# Reading a nanobody interface with colicin E5-related ribonuclease

The target is a bacterial colicin E5-related ribonuclease: MGGVTKRVTTQFEKKIEKQMGKRGWDKDSVNSTIESPHKTVSTRDTRWNSDGTRRDEPATAYIREDGHYVVRNDNDGTIVQISNLNKADWRSPFE

The starting nanobody binder, numbered sequentially, is: DVQLVESGGGLVQPGGSLRLSCAASESISSLDSLAWYRQGPGEQRELVAVILSGGLIIYADSVKGRFTISRDNAKNMVYLLMSNLRPEDTAVYYCNRGSRSPWGQGTQVTVSS

Backbone model:
């Protein structure tokens, strides 16, 4: 799905939507970070499935100039993890 | 604040292995990140490996497949297992909870025949 994105392209599961609110992200800021990152690094989506098995799928960390980041599964577009924009003493490992 | 002290450096031949240790003065389980950096002669300090909150691990491209970062929360330790070492891995290695001050004294790794 190319043009105007459906939720299937970048997917925000309920757990991540709740974390986004707590961590200072919204869908626009996540999408902007993915579309125009300062840099990207390859990683893996290793989340546990409900049946007790563990994923091992390609994922990308999209990193902003300030070192905050979003991790997205390359296969299905689900957001795997986000950094906490609301943490005042946050210390980026990138820079 | 958490104090981080590096150790385990030394002189090793090309192709060799070495394990660096980073001892924390208190619990590391709540830190945003734990990382190893290195600074070679005349170079800027660079990220080598990081464990992010939630356990996600990222390596610099130059060390992927050769280095392994790990942690032991019970012992408040972070490790860097270095394998198949090359002369360009020669550097002072630093452990930190972010890419800014304060920095420890580091531990020297020298890879030379």
């Amino acid at each position: 799905m190319g043009g105007v994105t459906k939720r299937v392209t970048t997917q925000f599961e309920k757990k991540i939507e709740k974390q986004m609110g707590k961590r200072g992200w919204d869908k626009d800021s996540v999408n902007s970070t993915i579309e125009s990152p300062h840099k990207t690094v390859s990683t893996r989506d290793t989340r546990w499935n409900s049946d007790g098995t563990r994923r091992d799928e390609p994922a990308t960390a999209y990193i902003r100039e300030d070192g905050h980041y979003v991790v997205r599964n390359d296969n299905d577009g689900t957001i795997v993890q986000i950094s906490n924009l609301n943490k005042a003493d946050w210390r980026s490992p990138f820079e | 604040d958490v104090q981080l002290v590096e150790s385990g450096g030394g002189l090793v031949q090309p192709g060799g292995s070495l394990r660096l240790s980073c001892a924390a003065s208190e619990s590391i389980s709540s830190l945003d990140s734990l990382a190893w950096y290195r600074q070679g002669p005349g170079e800027q300090r660079e990220l080598v490996a990081v464990i992010l909150s939630g356990g996600l691990i990222i390596y610099a491209d130059s060390v992927k497949g050769r280095f392994t970062i790990s942690r032991d929360n019970a012992k408040n330790m972070v490790y860097l297992l270095m394998s198949n070492l090359r002369p360009e891995d020669t550097a002072v290695y630093y452990c930190n909870r972010g890419s800014r001050s304060p920095w420890g004294q580091g531990t020297q790794v020298t890879v030379s025949s």

All structures and outcomes here are computed predictions, with no experimental confirmation.

## CDR3 and CDR1

Problem. Binder Ser99, in CDR3, hydrogen-bonds to the backbone of target Ser92. Does Ser99Pro leave predicted affinity intact?

Solution. Predicted affinity actually increases, making this variant the running best. Proline gives up those bonds but lies against target Pro93, Phe94 and Glu95. Its ring probably supplies useful nonpolar contact and may stiffen the loop.

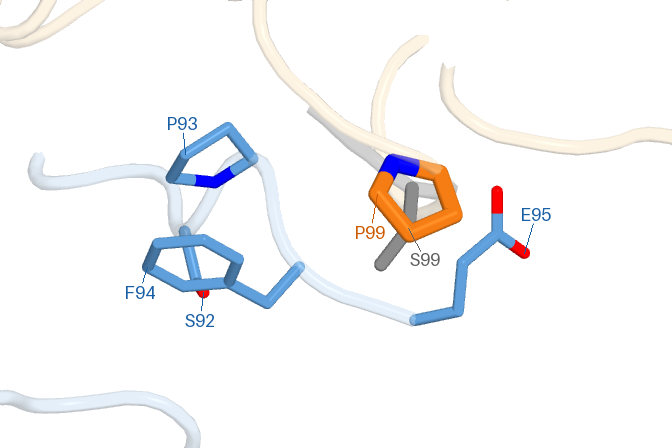
Ser99Pro beside target Ser92 to Glu95, with the old side chain gray, the new one orange and target residues blue. In every panel, a dashed line is a polar contact in that particular model; a bond that most other predictions lack is treated as absent in the text.

Problem. Binder Leu31, in CDR1, grazes target Lys87, while Arg97, in CDR3, pairs with target Asp89 and rests against target Arg91. Should Leu31Lys/Arg97Tyr make the binder stick better?

Solution. No, predicted binding worsens. Lysine finds no steady partner, and tyrosine only skims target Arg91 to Pro93. Losing arginine's contacts may matter, but the substitutions cannot be judged separately here.

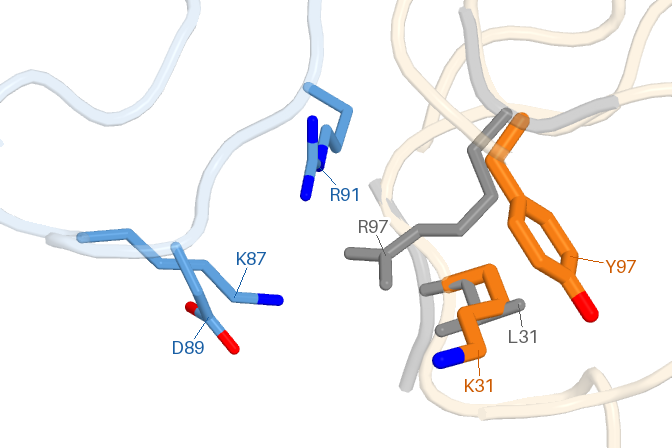
Leu31Lys/Arg97Tyr near target Lys87, Asp89 and Arg91.

Problem. In CDR1, the Ser30 backbone hydrogen-bonds to target Lys87, while Asp32 forms a salt bridge with that lysine and touches target Trp90. Consider Ser30Gln/Asp32Leu. Does it raise, lower or preserve predicted binding?

Solution. It lowers predicted binding. Gln30 makes no lasting contact. Leu32 still meets both target residues but cannot pair charges. Either lost polar contact could be responsible.

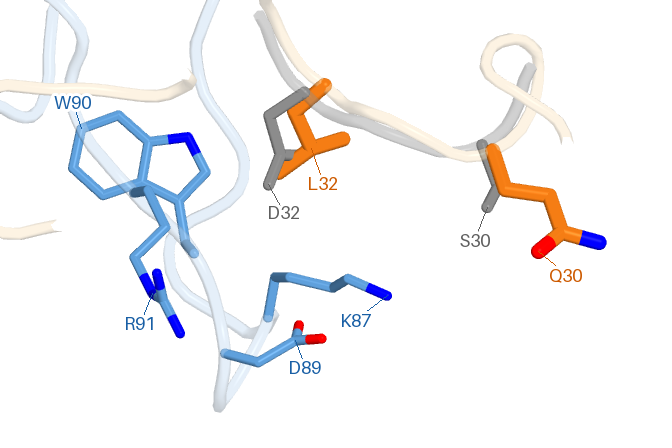
Ser30Gln/Asp32Leu near target Lys87 and Trp90.

Problem. Binder Ser33 sits against target Pro93. Does predicted affinity survive Ser33Ala?

Solution. Yes, it stays about level, and the running best keeps serine. Alanine makes the same contact, suggesting that the hydroxyl contributes little.

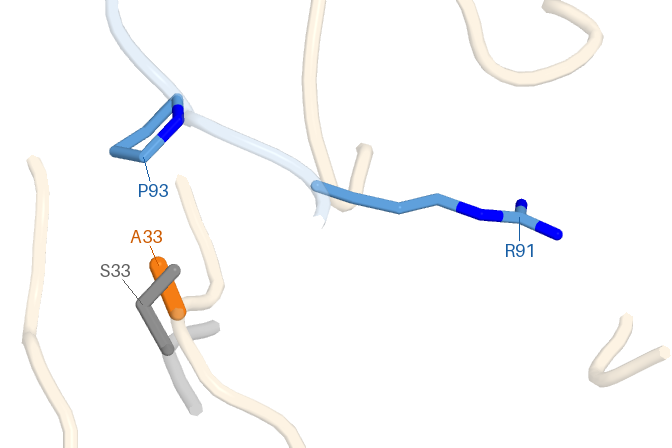
Ser33Ala beside target Arg91 and Pro93.

## CDR2 and the base of CDR3

Problem. In CDR2, Ser53 hydrogen-bonds to target Gln81, and Gly55 has no steady partner. Would you expect Ser53Asp/Gly55Asp to improve binding?

Solution. Yes, predicted binding improves greatly, and this becomes the running best. Asp53 forms a salt bridge with Arg23 on a target helix and holds target Gln81 through its backbone. Asp55 merely brushes target Thr46. The new charge pair is a plausible explanation, although neither substitution is tried alone.

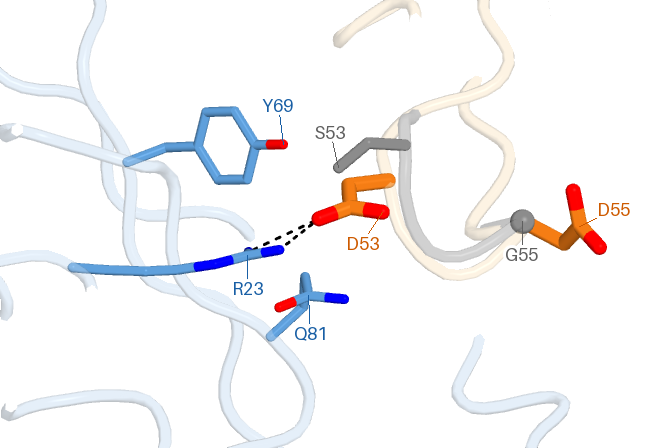
Ser53Asp/Gly55Asp near target Arg23, Tyr69 and Gln81.

Problem. Binder Arg97 pairs with target Asp89 but lies near the like charges of target Lys87 and Arg91. Consider Arg97Asp. Does modelled binding rise, fall or hold?

Solution. It falls sharply. Asp97 gains a salt bridge with target Arg91 but loses the links to Asp89, and binder Ser30 releases target Lys87. Arginine's reach may matter more than matching the neighboring charge.

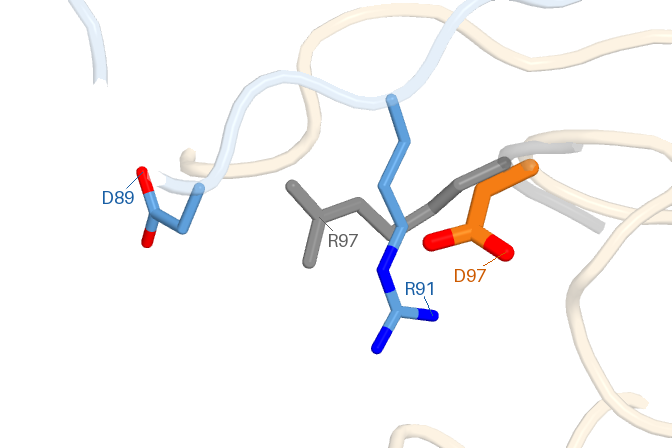
Arg97Asp beside target Asp89 and Arg91.

Problem. Binder Leu56, in CDR2, contacts Val71, Val80 and Gln81 on the target's strands. Does Leu56Ile leave predicted affinity intact?

Solution. Predicted affinity in fact rises, so isoleucine joins the running best. It keeps target Val71 and Gln81 and trades Val80 for Thr43. Branching nearer the backbone probably fits this surface better.

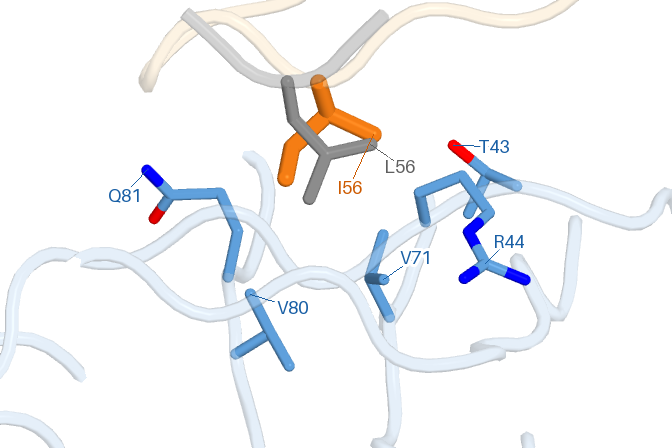
Leu56Ile among target Thr43, Val71, Val80 and Gln81.

Problem. In the running best, binder Arg97 leans on target Arg91 despite their shared charge. Should Arg97Tyr alone tighten binding?

Solution. No, predicted binding becomes much worse. Tyrosine touches and hydrogen-bonds to target Arg91, but binder Pro99 loses target Phe94 and Ser30 loses target Lys87. The ring may unsettle neighboring contacts.

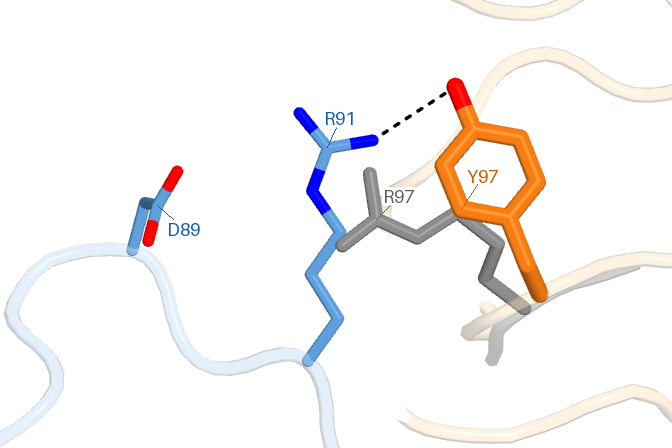
Arg97Tyr beside target Asp89 and Arg91.

Problem. Binder Ile56 nestles against target Thr43, Val71 and Gln81. Consider Ile56Tyr. What happens to predicted binding?

Solution. It drops steeply. Tyrosine reaches target Val80 and Gln81 but leaves Thr43 and Val71. The site seems better suited to a compact aliphatic group than to a broad ring.

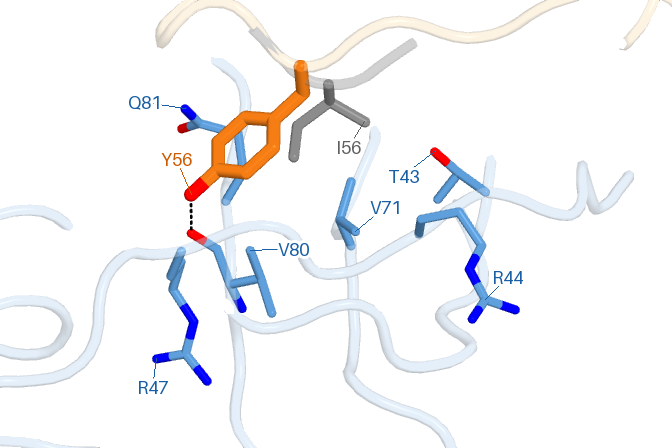
Ile56Tyr among target Thr43, Val71, Val80 and Gln81.

Problem. In CDR2, Val50 touches target Pro93, and Asp55 brushes target Thr46. Is predicted affinity intact after Val50Leu/Asp55Val?

Solution. No, it drops greatly. Leu50 adds contact with target Phe94, Val55 stays peripheral, and binder Asp53 loses its backbone bond to target Gln81. Crowding at 50 or a changed turn at 55 could each be responsible.

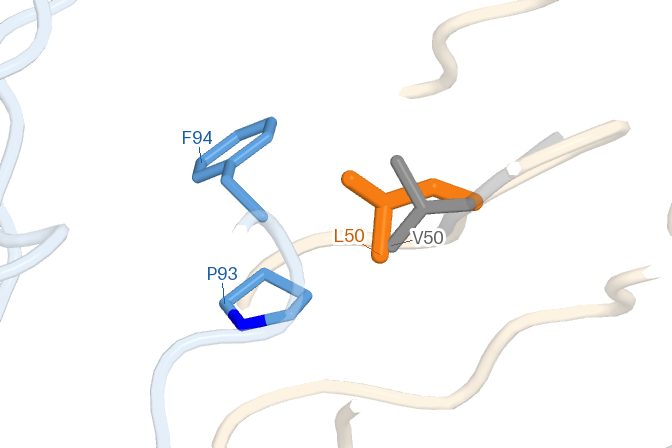
Val50Leu beside target Pro93 and Phe94.

## Around target Lys87 and Trp90

Problem. Binder Ser30 holds target Lys87 through its backbone, and Ser33 meets target Pro93. Would you expect Ser30Glu/Ser33Asp to strengthen binding?

Solution. No, predicted binding is far weaker. Glu30 keeps the backbone bond, and Asp33 adds hydrogen bonds to target Tyr69 and Trp90. These contacts do not explain the decline, though partly burying a carboxylate could be costly.

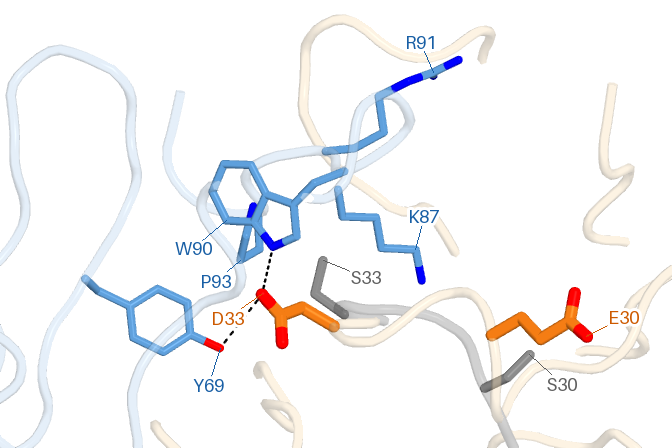
Ser30Glu/Ser33Asp near target Tyr69, Lys87, Trp90 and Pro93.

Problem. Binder Gly98, in CDR3, lightly touches target Ser92 and Pro93. Consider Gly98Gln. Does it raise, lower or preserve predicted binding?

Solution. It lowers it greatly. Glutamine contacts target Trp90 and Arg91, hydrogen-bonding to the latter's backbone, but binder Asp32 loses Trp90 and Ser30 loses target Lys87. The added side chain probably displaces established contacts.

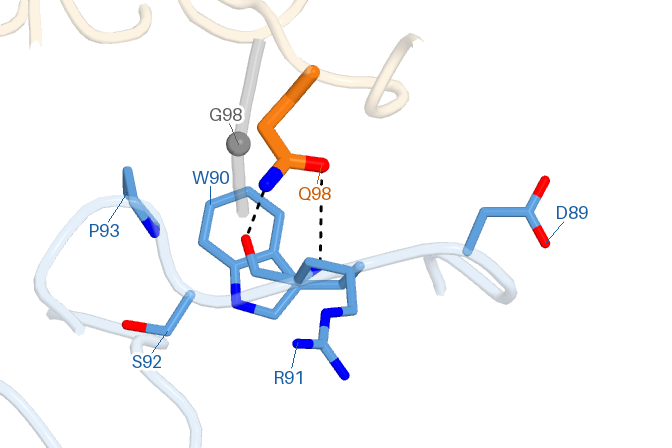
Gly98Gln near target Trp90 to Pro93, with the old binder laid onto the new pose.

Problem. Binder Asp32 pairs with target Lys87, and Ser33 rests on target Pro93. Does Asp32Leu/Ser33Asp leave predicted affinity intact?

Solution. No, it declines. Asp33 again bonds to target Tyr69 and Trp90, while Leu32 forfeits the salt bridge. Moving the acid along by one position apparently fails to compensate, although either substitution could be costly.

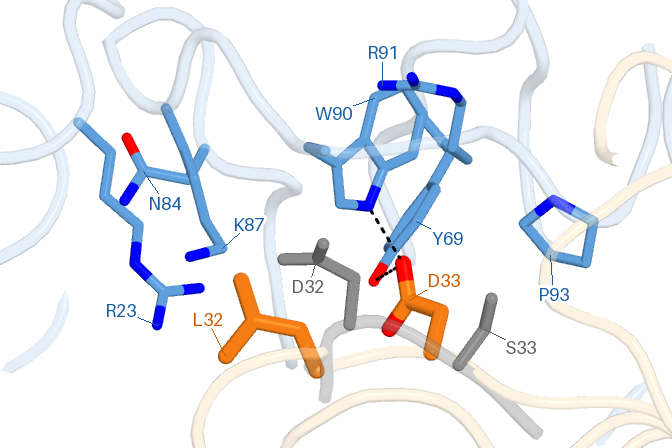
Asp32Leu/Ser33Asp near target Tyr69, Lys87, Trp90 and Pro93.

Problem. Binder Asp32 touches target Trp90 as well as pairing with target Lys87. Should Asp32Gly help the binder stick?

Solution. No, predicted binding weakens. Glycine keeps neither contact. This single substitution suggests that the aspartate is useful, and both leucine variants are consistent with its charge being part of the reason.

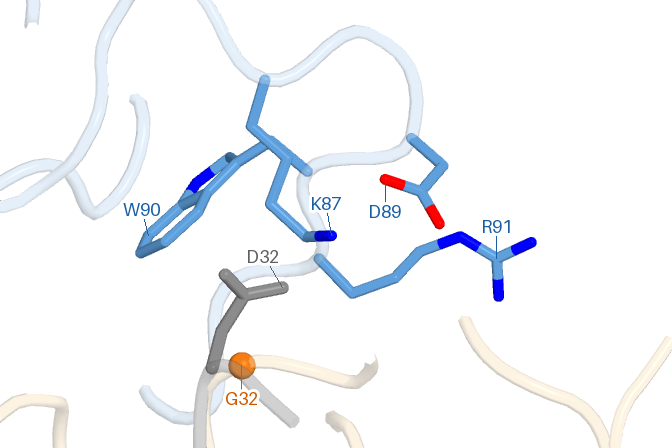
Asp32Gly beside target Lys87 and Trp90.

## CDR3 beside target Arg91

Problem. Binder Gly98 skims target Ser92 and Pro93, and Ser101 hydrogen-bonds to target Arg91. Consider Gly98Tyr/Ser101Glu. Which way does predicted binding move, if at all?

Solution. It falls sharply. The complex cannot be modelled reliably, so no new contacts can be assigned. Bulk at 98 is a suspect, but the glutamate may contribute.

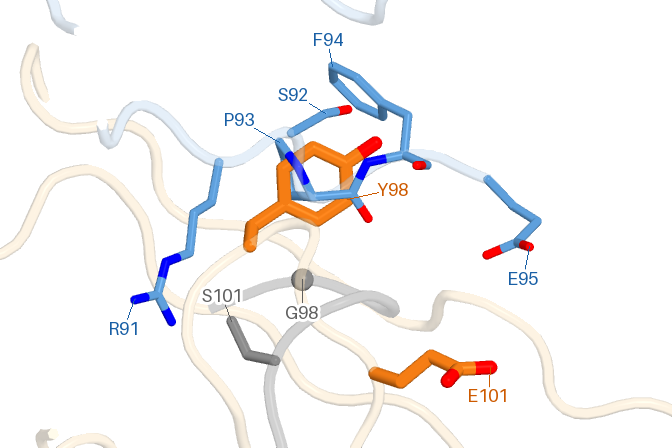
Gly98Tyr/Ser101Glu near target Arg91 to Glu95, with the variant laid onto the earlier design's pose.

Problem. Binder Ser101 offers target Arg91 a hydrogen bond. Does Ser101Asp preserve predicted affinity?

Solution. No, it drops. Asp101 forms a salt bridge with target Arg91, while binder Asp1 loses its own. The acids may compete for one partner, though that exchange alone does not explain the decline.

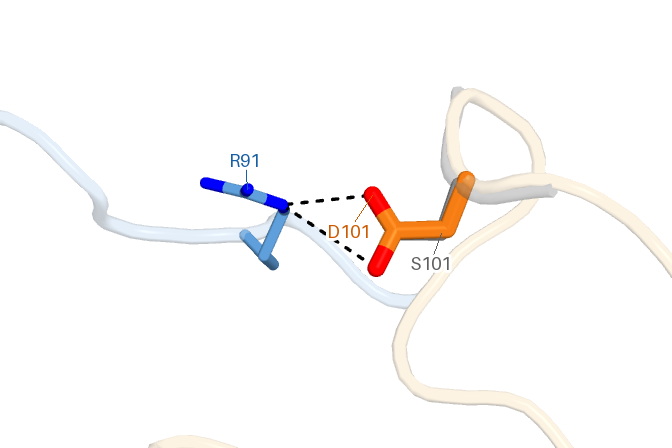
Ser101Asp beside target Arg91.

Problem. Starting again from binder Ser101 and its bond to target Arg91, would you expect Ser101Trp to improve binding?

Solution. No, predicted binding stays roughly where it was, and serine is retained. Tryptophan lies against target Arg91, perhaps making up for the hydrogen bond. Binder Asp1 loses its salt bridge here too, so that pair appears dispensable.

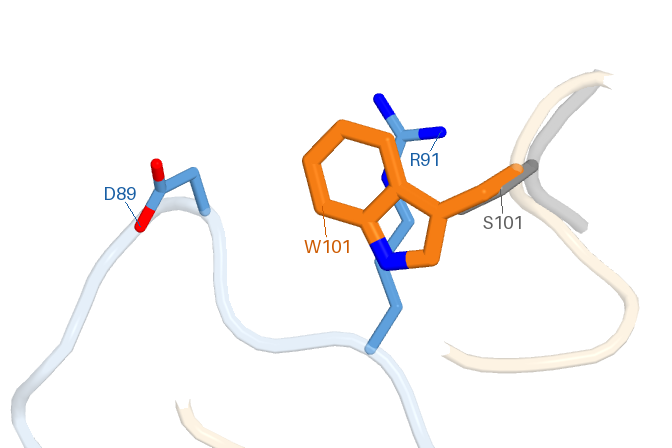
Ser101Trp near target Asp89 and Arg91.

Problem. Binder Gly98 makes only glancing contact with target Ser92 and Pro93. Consider Gly98Phe. Is predicted binding raised, lowered or preserved?

Solution. It is greatly lowered. The ring presses against both residues, the binder shifts, and its Ser30 and Asp32 lose contacts with target Lys87. As with glutamine, the side chain seems to need room that this pose lacks.

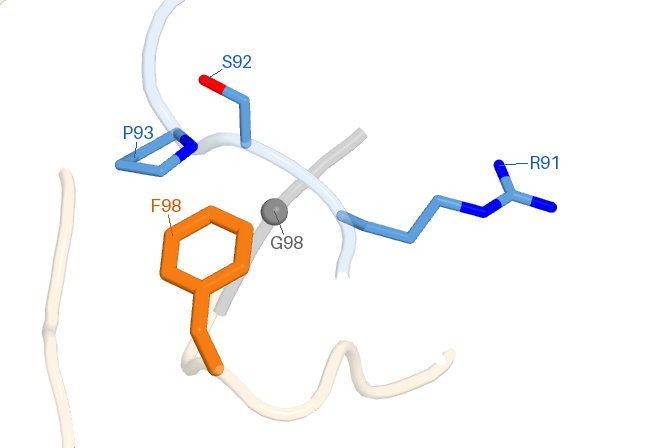
Gly98Phe near target Arg91 to Pro93, with the old binder laid onto the new pose.

Problem. Binder Arg97 lies alongside the positive side chain of target Arg91. Does Arg97Glu leave predicted affinity intact?

Solution. No, it falls steeply. Glutamate only grazes target Arg91 to Pro93. Arginine's shape and intermittent pairing with target Asp89 may outweigh any repulsion, though the contacts do not fully explain the preference.

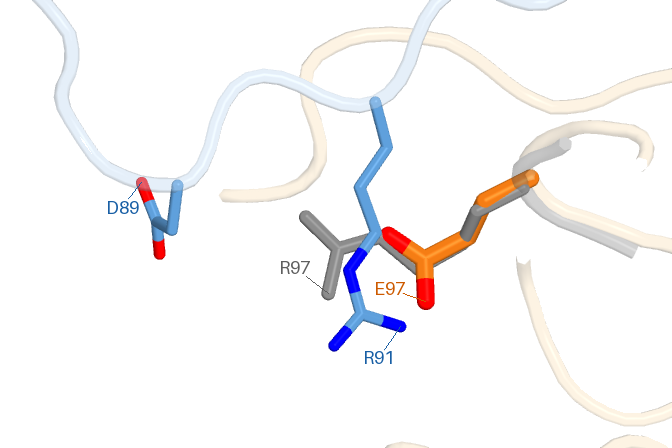
Arg97Glu beside target Asp89 and Arg91.

## The assembled interface

The best design carries Ser53Asp/Gly55Asp/Leu56Ile/Ser99Pro and is predicted to bind far better than the start, with a confidently modelled interface: DVQLVESGGGLVQPGGSLRLSCAASESISSLDSLAWYRQGPGEQRELVAVILDGDIIIYADSVKGRFTISRDNAKNMVYLLMSNLRPEDTAVYYCNRGPRSPWGQGTQVTVSS

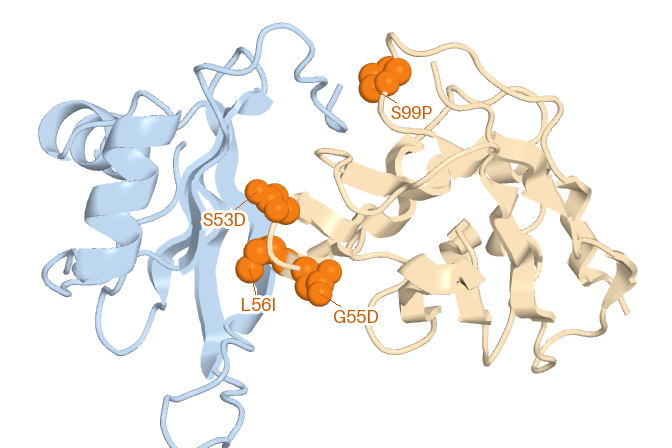
The final complex, with the target pale blue, the binder pale orange and side chains that differ from the start as orange spheres.

The predictions favor nonpolar contact around target Pro93 and Phe94, supplied by binder Pro99, Val50, Leu47, Leu52 and Ile58, with Tyr37 bonding to the Pro93 backbone. Against the target's strands, position 56 does best with isoleucine. Acids suit position 32, facing target Lys87, and apparently position 53, facing target Arg23, although Asp53 arrives only together with Asp55.

The predictions also favor keeping binder Arg97 and Gly98. Position 33 accepts serine or alanine, and 101 accepts serine or tryptophan. They argue against tyrosine at 56 or 97, bulk at 98 and acids at 97 or 101, even beside a positive target residue. Aspartate at 33 is suspect on the evidence of paired substitutions only.